Designing a minibinder against a Panagrolaimus BTB domain-containing protein

We start with an 86-residue helical minibinder that finds no reliable position on its target, a BTB domain-containing protein from Panagrolaimus. All structures and outcomes here come from computer predictions of the interface, with nothing measured.

Target sequence, possibly a single domain: MKEKSDNCVEIIEFNPEIVEKMIEFCESDDIKEYENCEEDLFKIAHKYEILVLMEFAVEKMAESLSFSNIEARLQIANLYDLKEFKKWCMQFVFRNNIEIEY

Starting binder: MSAADMSRLLQALAIAAKVVAMEPDAESLGLVKQLTDQLKRVLRKQDPDMSDPRARRRMSLADQIYAAAEKGDAKRIHRLIKKLLQ

Folding the sequences together gives this model.
Amino acid sequence: MKEKSDNCVEIIEFNPEIVEKMIEFCESDDIKEYENCEEDLFKIAHKYEILVLMEFAVEKMAESLSFSNIEARLQIANLYDLKEFKKWCMQFVFRNNIEIEY
Amino acid sequence: MSAADMSRLLQALAIAAKVVAMEPDAESLGLVKQLTDQLKRVLRKQDPDMSDPRARRRMSLADQIYAAAEKGDAKRIHRLIKKLLQ
Repeated sequence: MKEKSDNCVEIIEFNPEIVEKMIEFCESDDIKEYENCEEDLFKIAHKYEILVLMEFAVEKMAESLSFSNIEARLQIANLYDLKEFKKWCMQFVFRNNIEIEY
Repeated sequence: MSAADMSRLLQALAIAAKVVAMEPDAESLGLVKQLTDQLKRVLRKQDPDMSDPRARRRMSLADQIYAAAEKGDAKRIHRLIKKLLQ
């Protein structure tokens, strides 16, 4: 295959560590250390249209959801039209509040 | 209710309101309504006399945030959330 002129430009926009994790996933269908990389993994998977990696990243974003990261994840959900993930985030906000008083 | 529970409720309201500011829809506006109502109920339970100026301020901000969310006024929503959180 001839080397594409835009290949380097596309990779440059991501931290080399994220690129290495994408390659790891493509080689082994898993990523050993994805903590704190879930959002970047989704973005790189979306850019390169790696559907299985996108599904992996969404699953990991949902599993690690917290009040410290939910704003960024909701922005991703809106930007990429992730309707089911957005519902999960909204339910997380509701479930993690004080119960309605009687 | 603990101070941590109040902080979580304020953060949840801020998050819900920011979602409305980004992309208004009935689901997110409904969540803002639920959370502002819940905040007001908690504030009245903790301080029935409304003697704490901070509680009075939060009560007023809750009403203003819902009103801004209803109108989709993103700039006002963000200003109000800043005041709500400090």

Each variant is built on and compared with the incumbent, the best design so far.

Q: How does K18Y+L35E change affinity for the target?

A: It is predicted to lower it. With tyrosine in the binder's first helix and glutamate in its second, placement remains uncertain, so contacts cannot explain the drop. We keep the starting design.

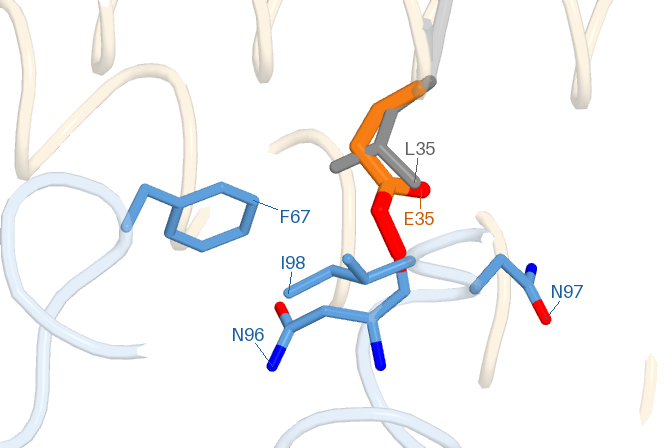
L35E near target Phe67, Asn96 and Asn97, with the old binder laid onto the new pose, the old side chain gray, the new orange and target residues blue. Dashes in these pictures mark polar contacts in a single prediction; the description keeps to bonds found in a majority of the models.

Q: What does M1L+A12S do to recognition of the target?

A: Predicted recognition improves greatly, and a definite pose emerges. Leu1, at the binder's tip, rests against target Ile100, while the hydroxyl of first-helix Ser12 offers a polar partner to target Asn97, and the two residues hydrogen-bond. Either edit could be responsible, and both carry forward.

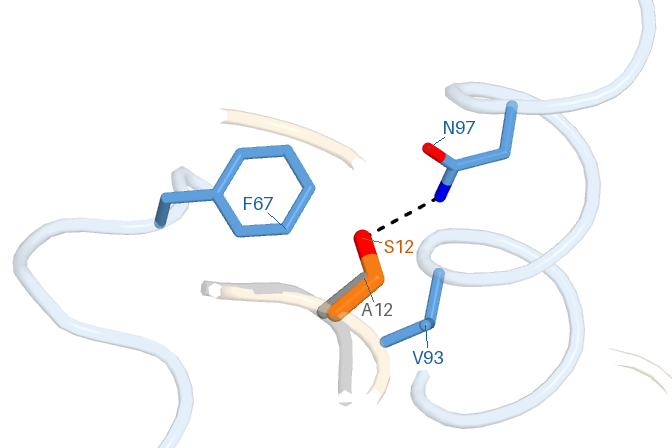
A12S beside target Phe67, Val93 and Asn97.

Q: Is the Q38L version a better binder than the incumbent?

A: Yes, it is predicted to be better. Second-helix Gln38 hydrogen-bonds to the backbone of target Asn97. Leucine gives that up but still lies against target Asn97 and Glu101, suggesting that nonpolar bulk suits this spot. We keep Q38L.

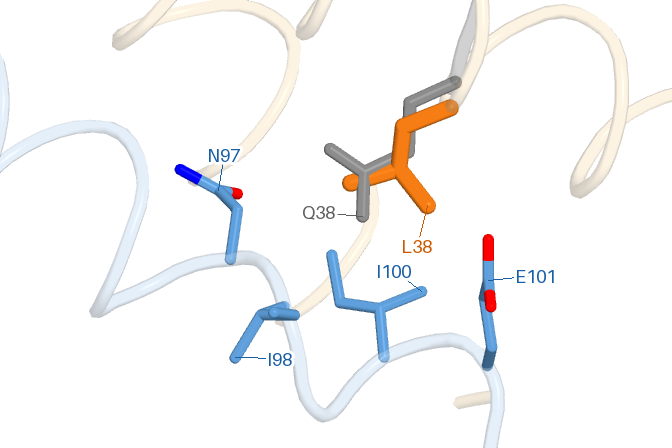
Q38L beside target Asn97, Ile100 and Glu101.

Q: Is binding stronger or weaker with L9V?

A: Weaker, by prediction. First-helix Leu9 makes a backbone hydrogen bond to target Asn97, whereas the shorter valine only grazes the target. Binder Leu1 and Arg8 also lose packing, so this end may sit less snugly. Leu9 stays.

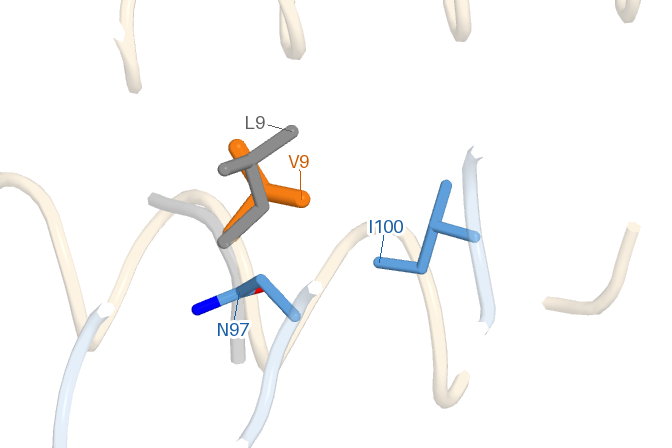
L9V beside target Asn97 and Ile100.

Q: How does Q34H change affinity?

A: Computed affinity is about unchanged. Glutamine and histidine both meet target Phe94 from the second helix, and apparently either serves. The incumbent stands.

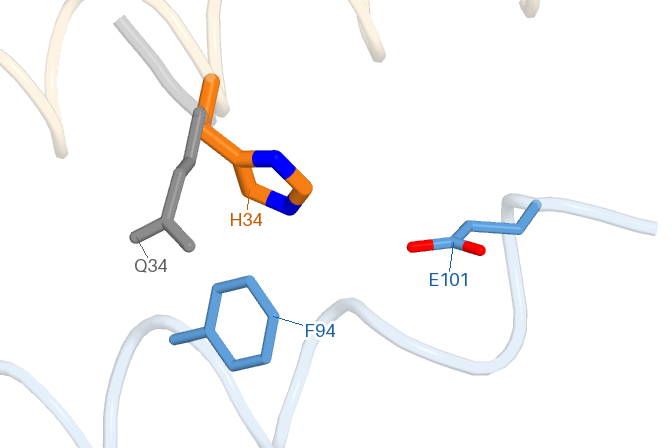
Q34H beside target Phe94 and Glu101.

Q: How does K18A affect recognition?

A: Predicted recognition suffers badly. Binder Lys18 lies along target Glu71 and forms a salt bridge with it, while alanine makes no lasting contact. The position seems to need a side chain long enough to reach across, and Lys18 stays.

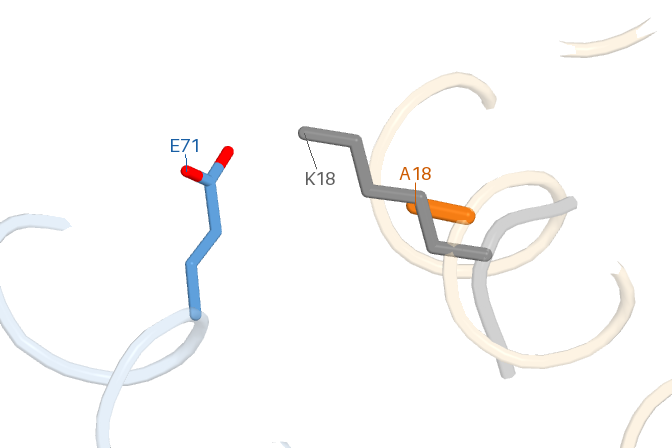
K18A opposite target Glu71.

Q: Does S12Y+E27Y make a better binder than the incumbent?

A: No, it is predicted to be far poorer. Binder Tyr12 spreads over target Phe67, Val93, Asn96 and Asn97 but lacks serine's hydrogen bond. Second-helix Tyr27 keeps glutamate's packing but loses its salt bridge to target Lys87. Large rings may be poor substitutes for these polar groups, though we cannot separate the edits. Both are dropped.

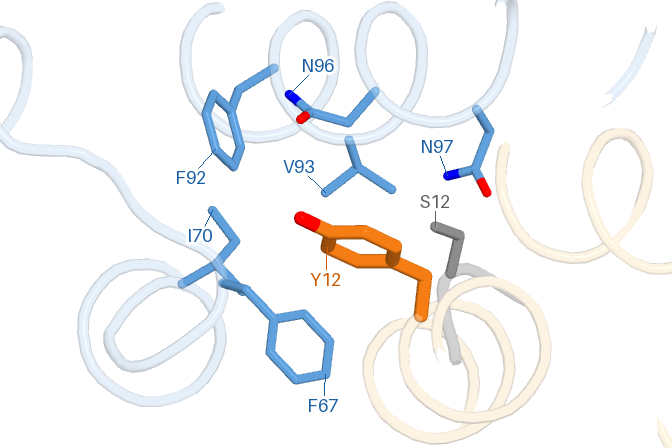
S12Y among target Phe67, Val93, Asn96 and Asn97.

Q: Which word fits binding with Q34M+L38A, stronger or weaker?

A: Much weaker, in the prediction. Binder Met34 still meets target Phe94, but Ala38 loses leucine's hold on target Asn97 and Glu101. That lost packing is a plausible cause, although methionine may contribute. Neither edit is kept.

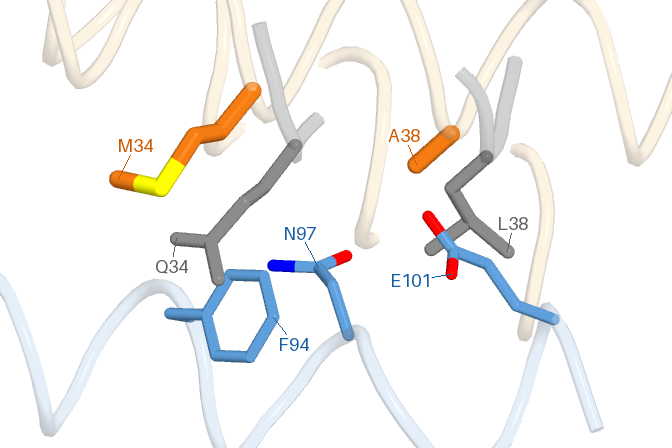
Q34M+L38A beside target Phe94, Asn97 and Glu101.

Q: What happens to affinity with V19A+Q34H?

A: It is predicted to rise. First-helix Val19 touches target Leu74 and Met90; alanine keeps the Met90 contact and adds a backbone hydrogen bond to target Lys86. Binder His34 stays against target Phe94 and hydrogen-bonds to Glu101. Since Q34H alone changes little, the gain likely involves V19A, perhaps through a closer approach, by itself or together with histidine. Both carry forward.

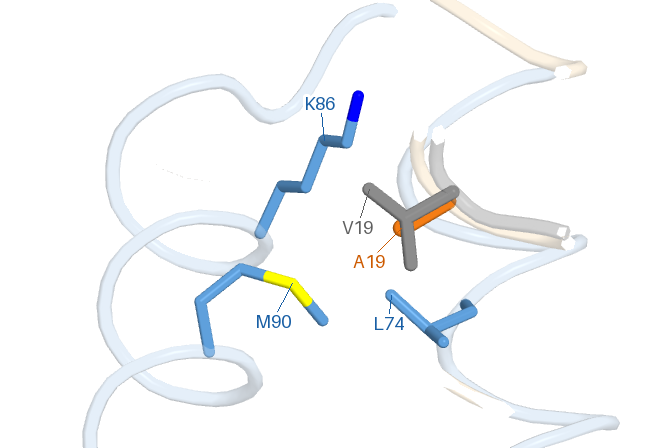
V19A beside target Leu74, Lys86 and Met90.

Q: What is the effect of Q46E on recognition?

A: Modelled recognition looks essentially the same. Neither residue at this second-helix position steadily touches the target. Binder His34 loses its hydrogen bond to target Glu101, suggesting that the bond matters little. The incumbent remains.

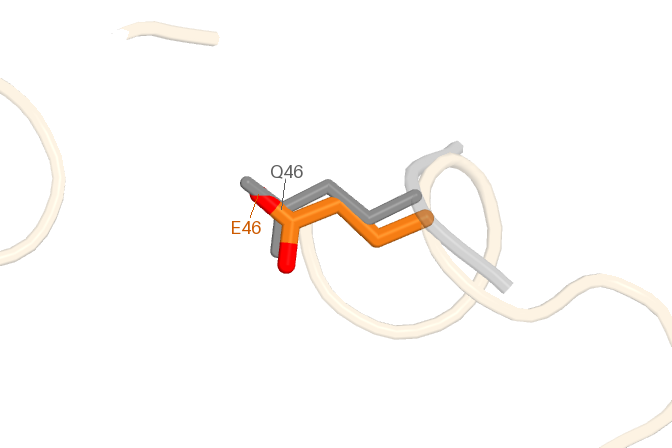
Q46E, with no target residue near enough to draw.

Q: Is L1V+K18L a better binder than the incumbent?

A: No, they are predicted to be on par. Binder Val1 only brushes target Ile100, where leucine packs. Binder Leu18 loses the salt bridge but still leans on target Glu71. Set beside K18A, this suggests that reach and packing matter more here than charge. Neither edit is adopted.

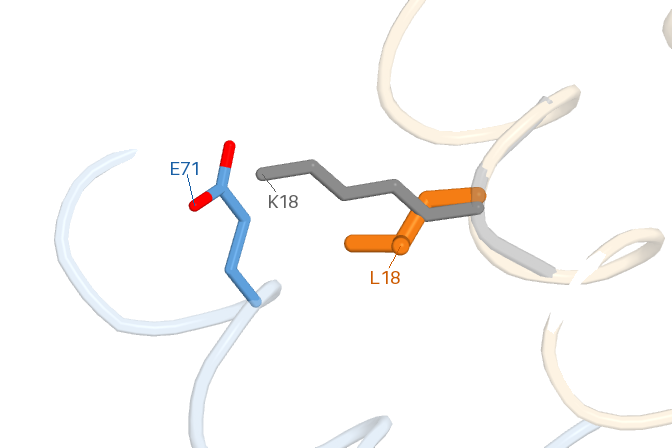
K18L opposite target Glu71.

Q: Stronger or weaker binding for I15P+E23A?

A: Far weaker, as computed. Proline at first-helix position 15 keeps contact with target Ile70 but trades Phe67 for Glu71. In the binder's loop, Ala23 retains the backbone hydrogen bond to target Lys86. Proline may distort the helix, which would fit the contacts lost at binder Ala19 and Met22, but its effect is not isolated. We discard both.

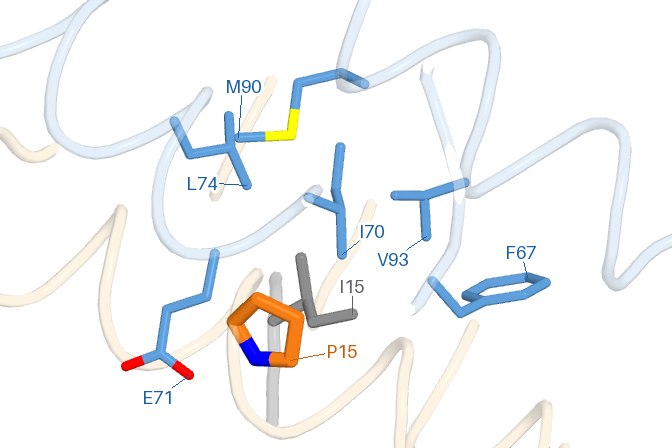
I15P among target Phe67, Ile70 and Glu71.

Q: How does L9I+H34N change affinity?

A: Predicted affinity falls. Binder Leu9 now only skims the target, and isoleucine gains packing on target Ile100 and a backbone hydrogen bond to Asn97. Binder Asn34 keeps target Phe94 but loses the bond to Glu101, and binder Ala19 loses its bond to target Lys86. These mixed changes give no clear explanation. The incumbent stands.

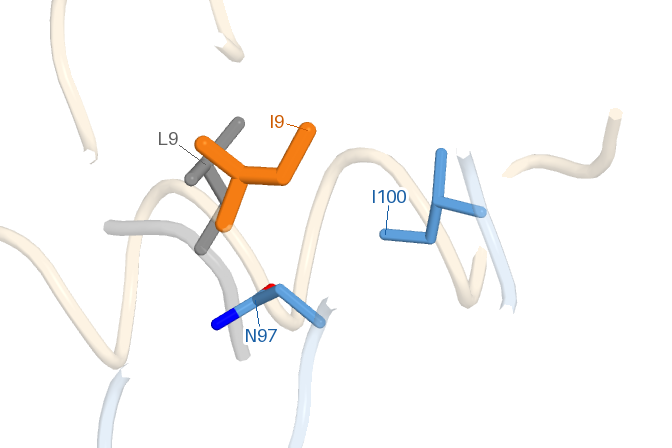
L9I beside target Asn97 and Ile100.

Q: What does I15A do to recognition?

A: Recognition is predicted to suffer severely. Binder Ile15 spans target Phe67 and Ile70, while alanine reaches only Ile70, and binder Lys18 also loses its salt bridge. This single edit suggests that the hydrophobic patch needs a substantial side chain to cover it. Ile15 stays.

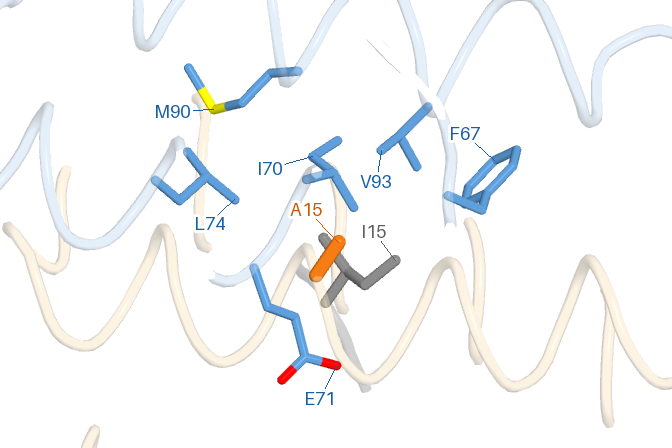
I15A among target Phe67, Ile70 and Glu71.

Q: Is the A19L+L38E version better than the incumbent?

A: No, it is modelled as a poorer binder. Its Leu19 touches target Leu74, Lys86 and Met90, but the backbone hydrogen bonds from binder positions 19 and 23 to that lysine vanish. Binder Glu38 loses leucine's packing on target Ile100 and Glu101, perhaps repelled by the latter's charge. Either edit could hurt, and neither is kept.

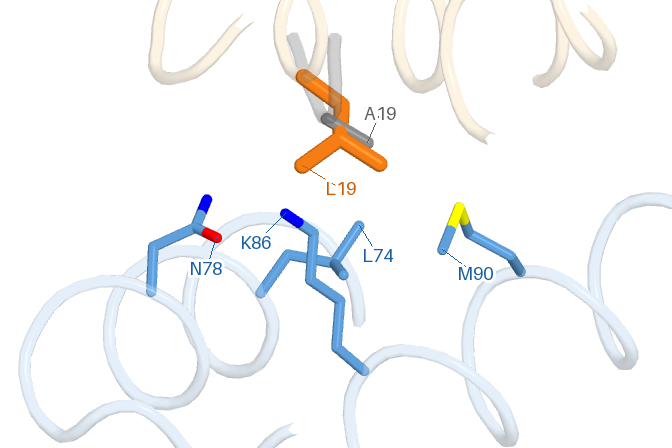
A19L beside target Leu74, Lys86 and Met90.

Q: Does R8I make binding stronger or weaker?

A: Much weaker, the prediction says. First-helix Arg8 lies against target Phe67 and Asn96 and hydrogen-bonds to the latter's backbone. Isoleucine retains only the Asn96 packing, and distant backbone bonds to target Lys86 disappear too. Arginine's length and polar tip may help seat the whole helix, and Arg8 stays.

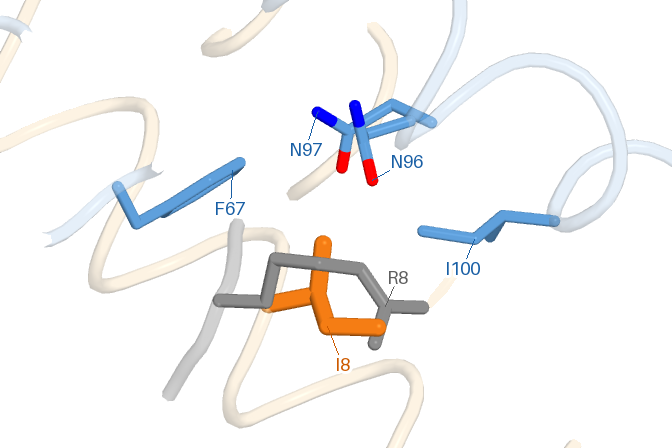
R8I beside target Phe67 and Asn96.

The best design overall carries M1L+A12S+V19A+Q34H+L38 in place of Gln38. It is predicted to bind far better than the start, with a confidently modelled interface.

Final binder: LSAADMSRLLQSLAIAAKAVAMEPDAESLGLVKHLTDLLKRVLRKQDPDMSDPRARRRMSLADQIYAAAEKGDAKRIHRLIKKLLQ

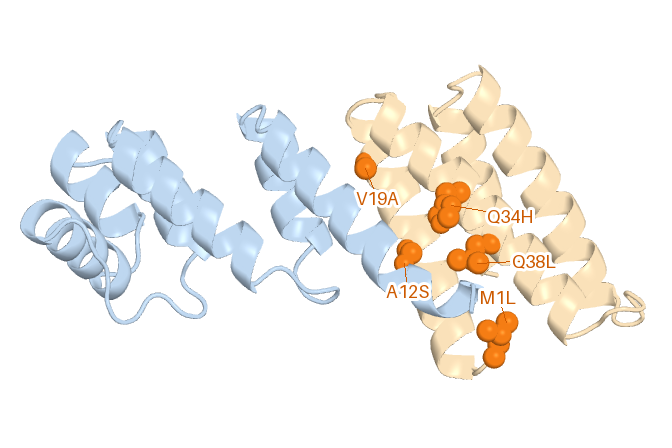
The final complex, with the target pale blue, the binder pale orange and side chains that differ from the start as orange spheres.

The predictions favor two binder helices covering the target's hydrophobic Phe67, Ile70, Met90, Phe94 and Ile100, with polar contacts alongside. Single edits argue most clearly for a long hydrogen-bond donor at binder position 8, hydrophobic bulk at 15, a side chain at 18 that reaches target Glu71, and leucine at 38. Paired edits more tentatively support a small polar residue at 12 and a small residue at 19, while position 34 accepts glutamine or histidine against target Phe94.

They disfavor isoleucine at binder position 8, valine at 9 and alanine at 15 or 18. On the less direct evidence of pairs, they also advise against tyrosines at 12 and 27, proline at 15, leucine at 19, and alanine or glutamate at 38.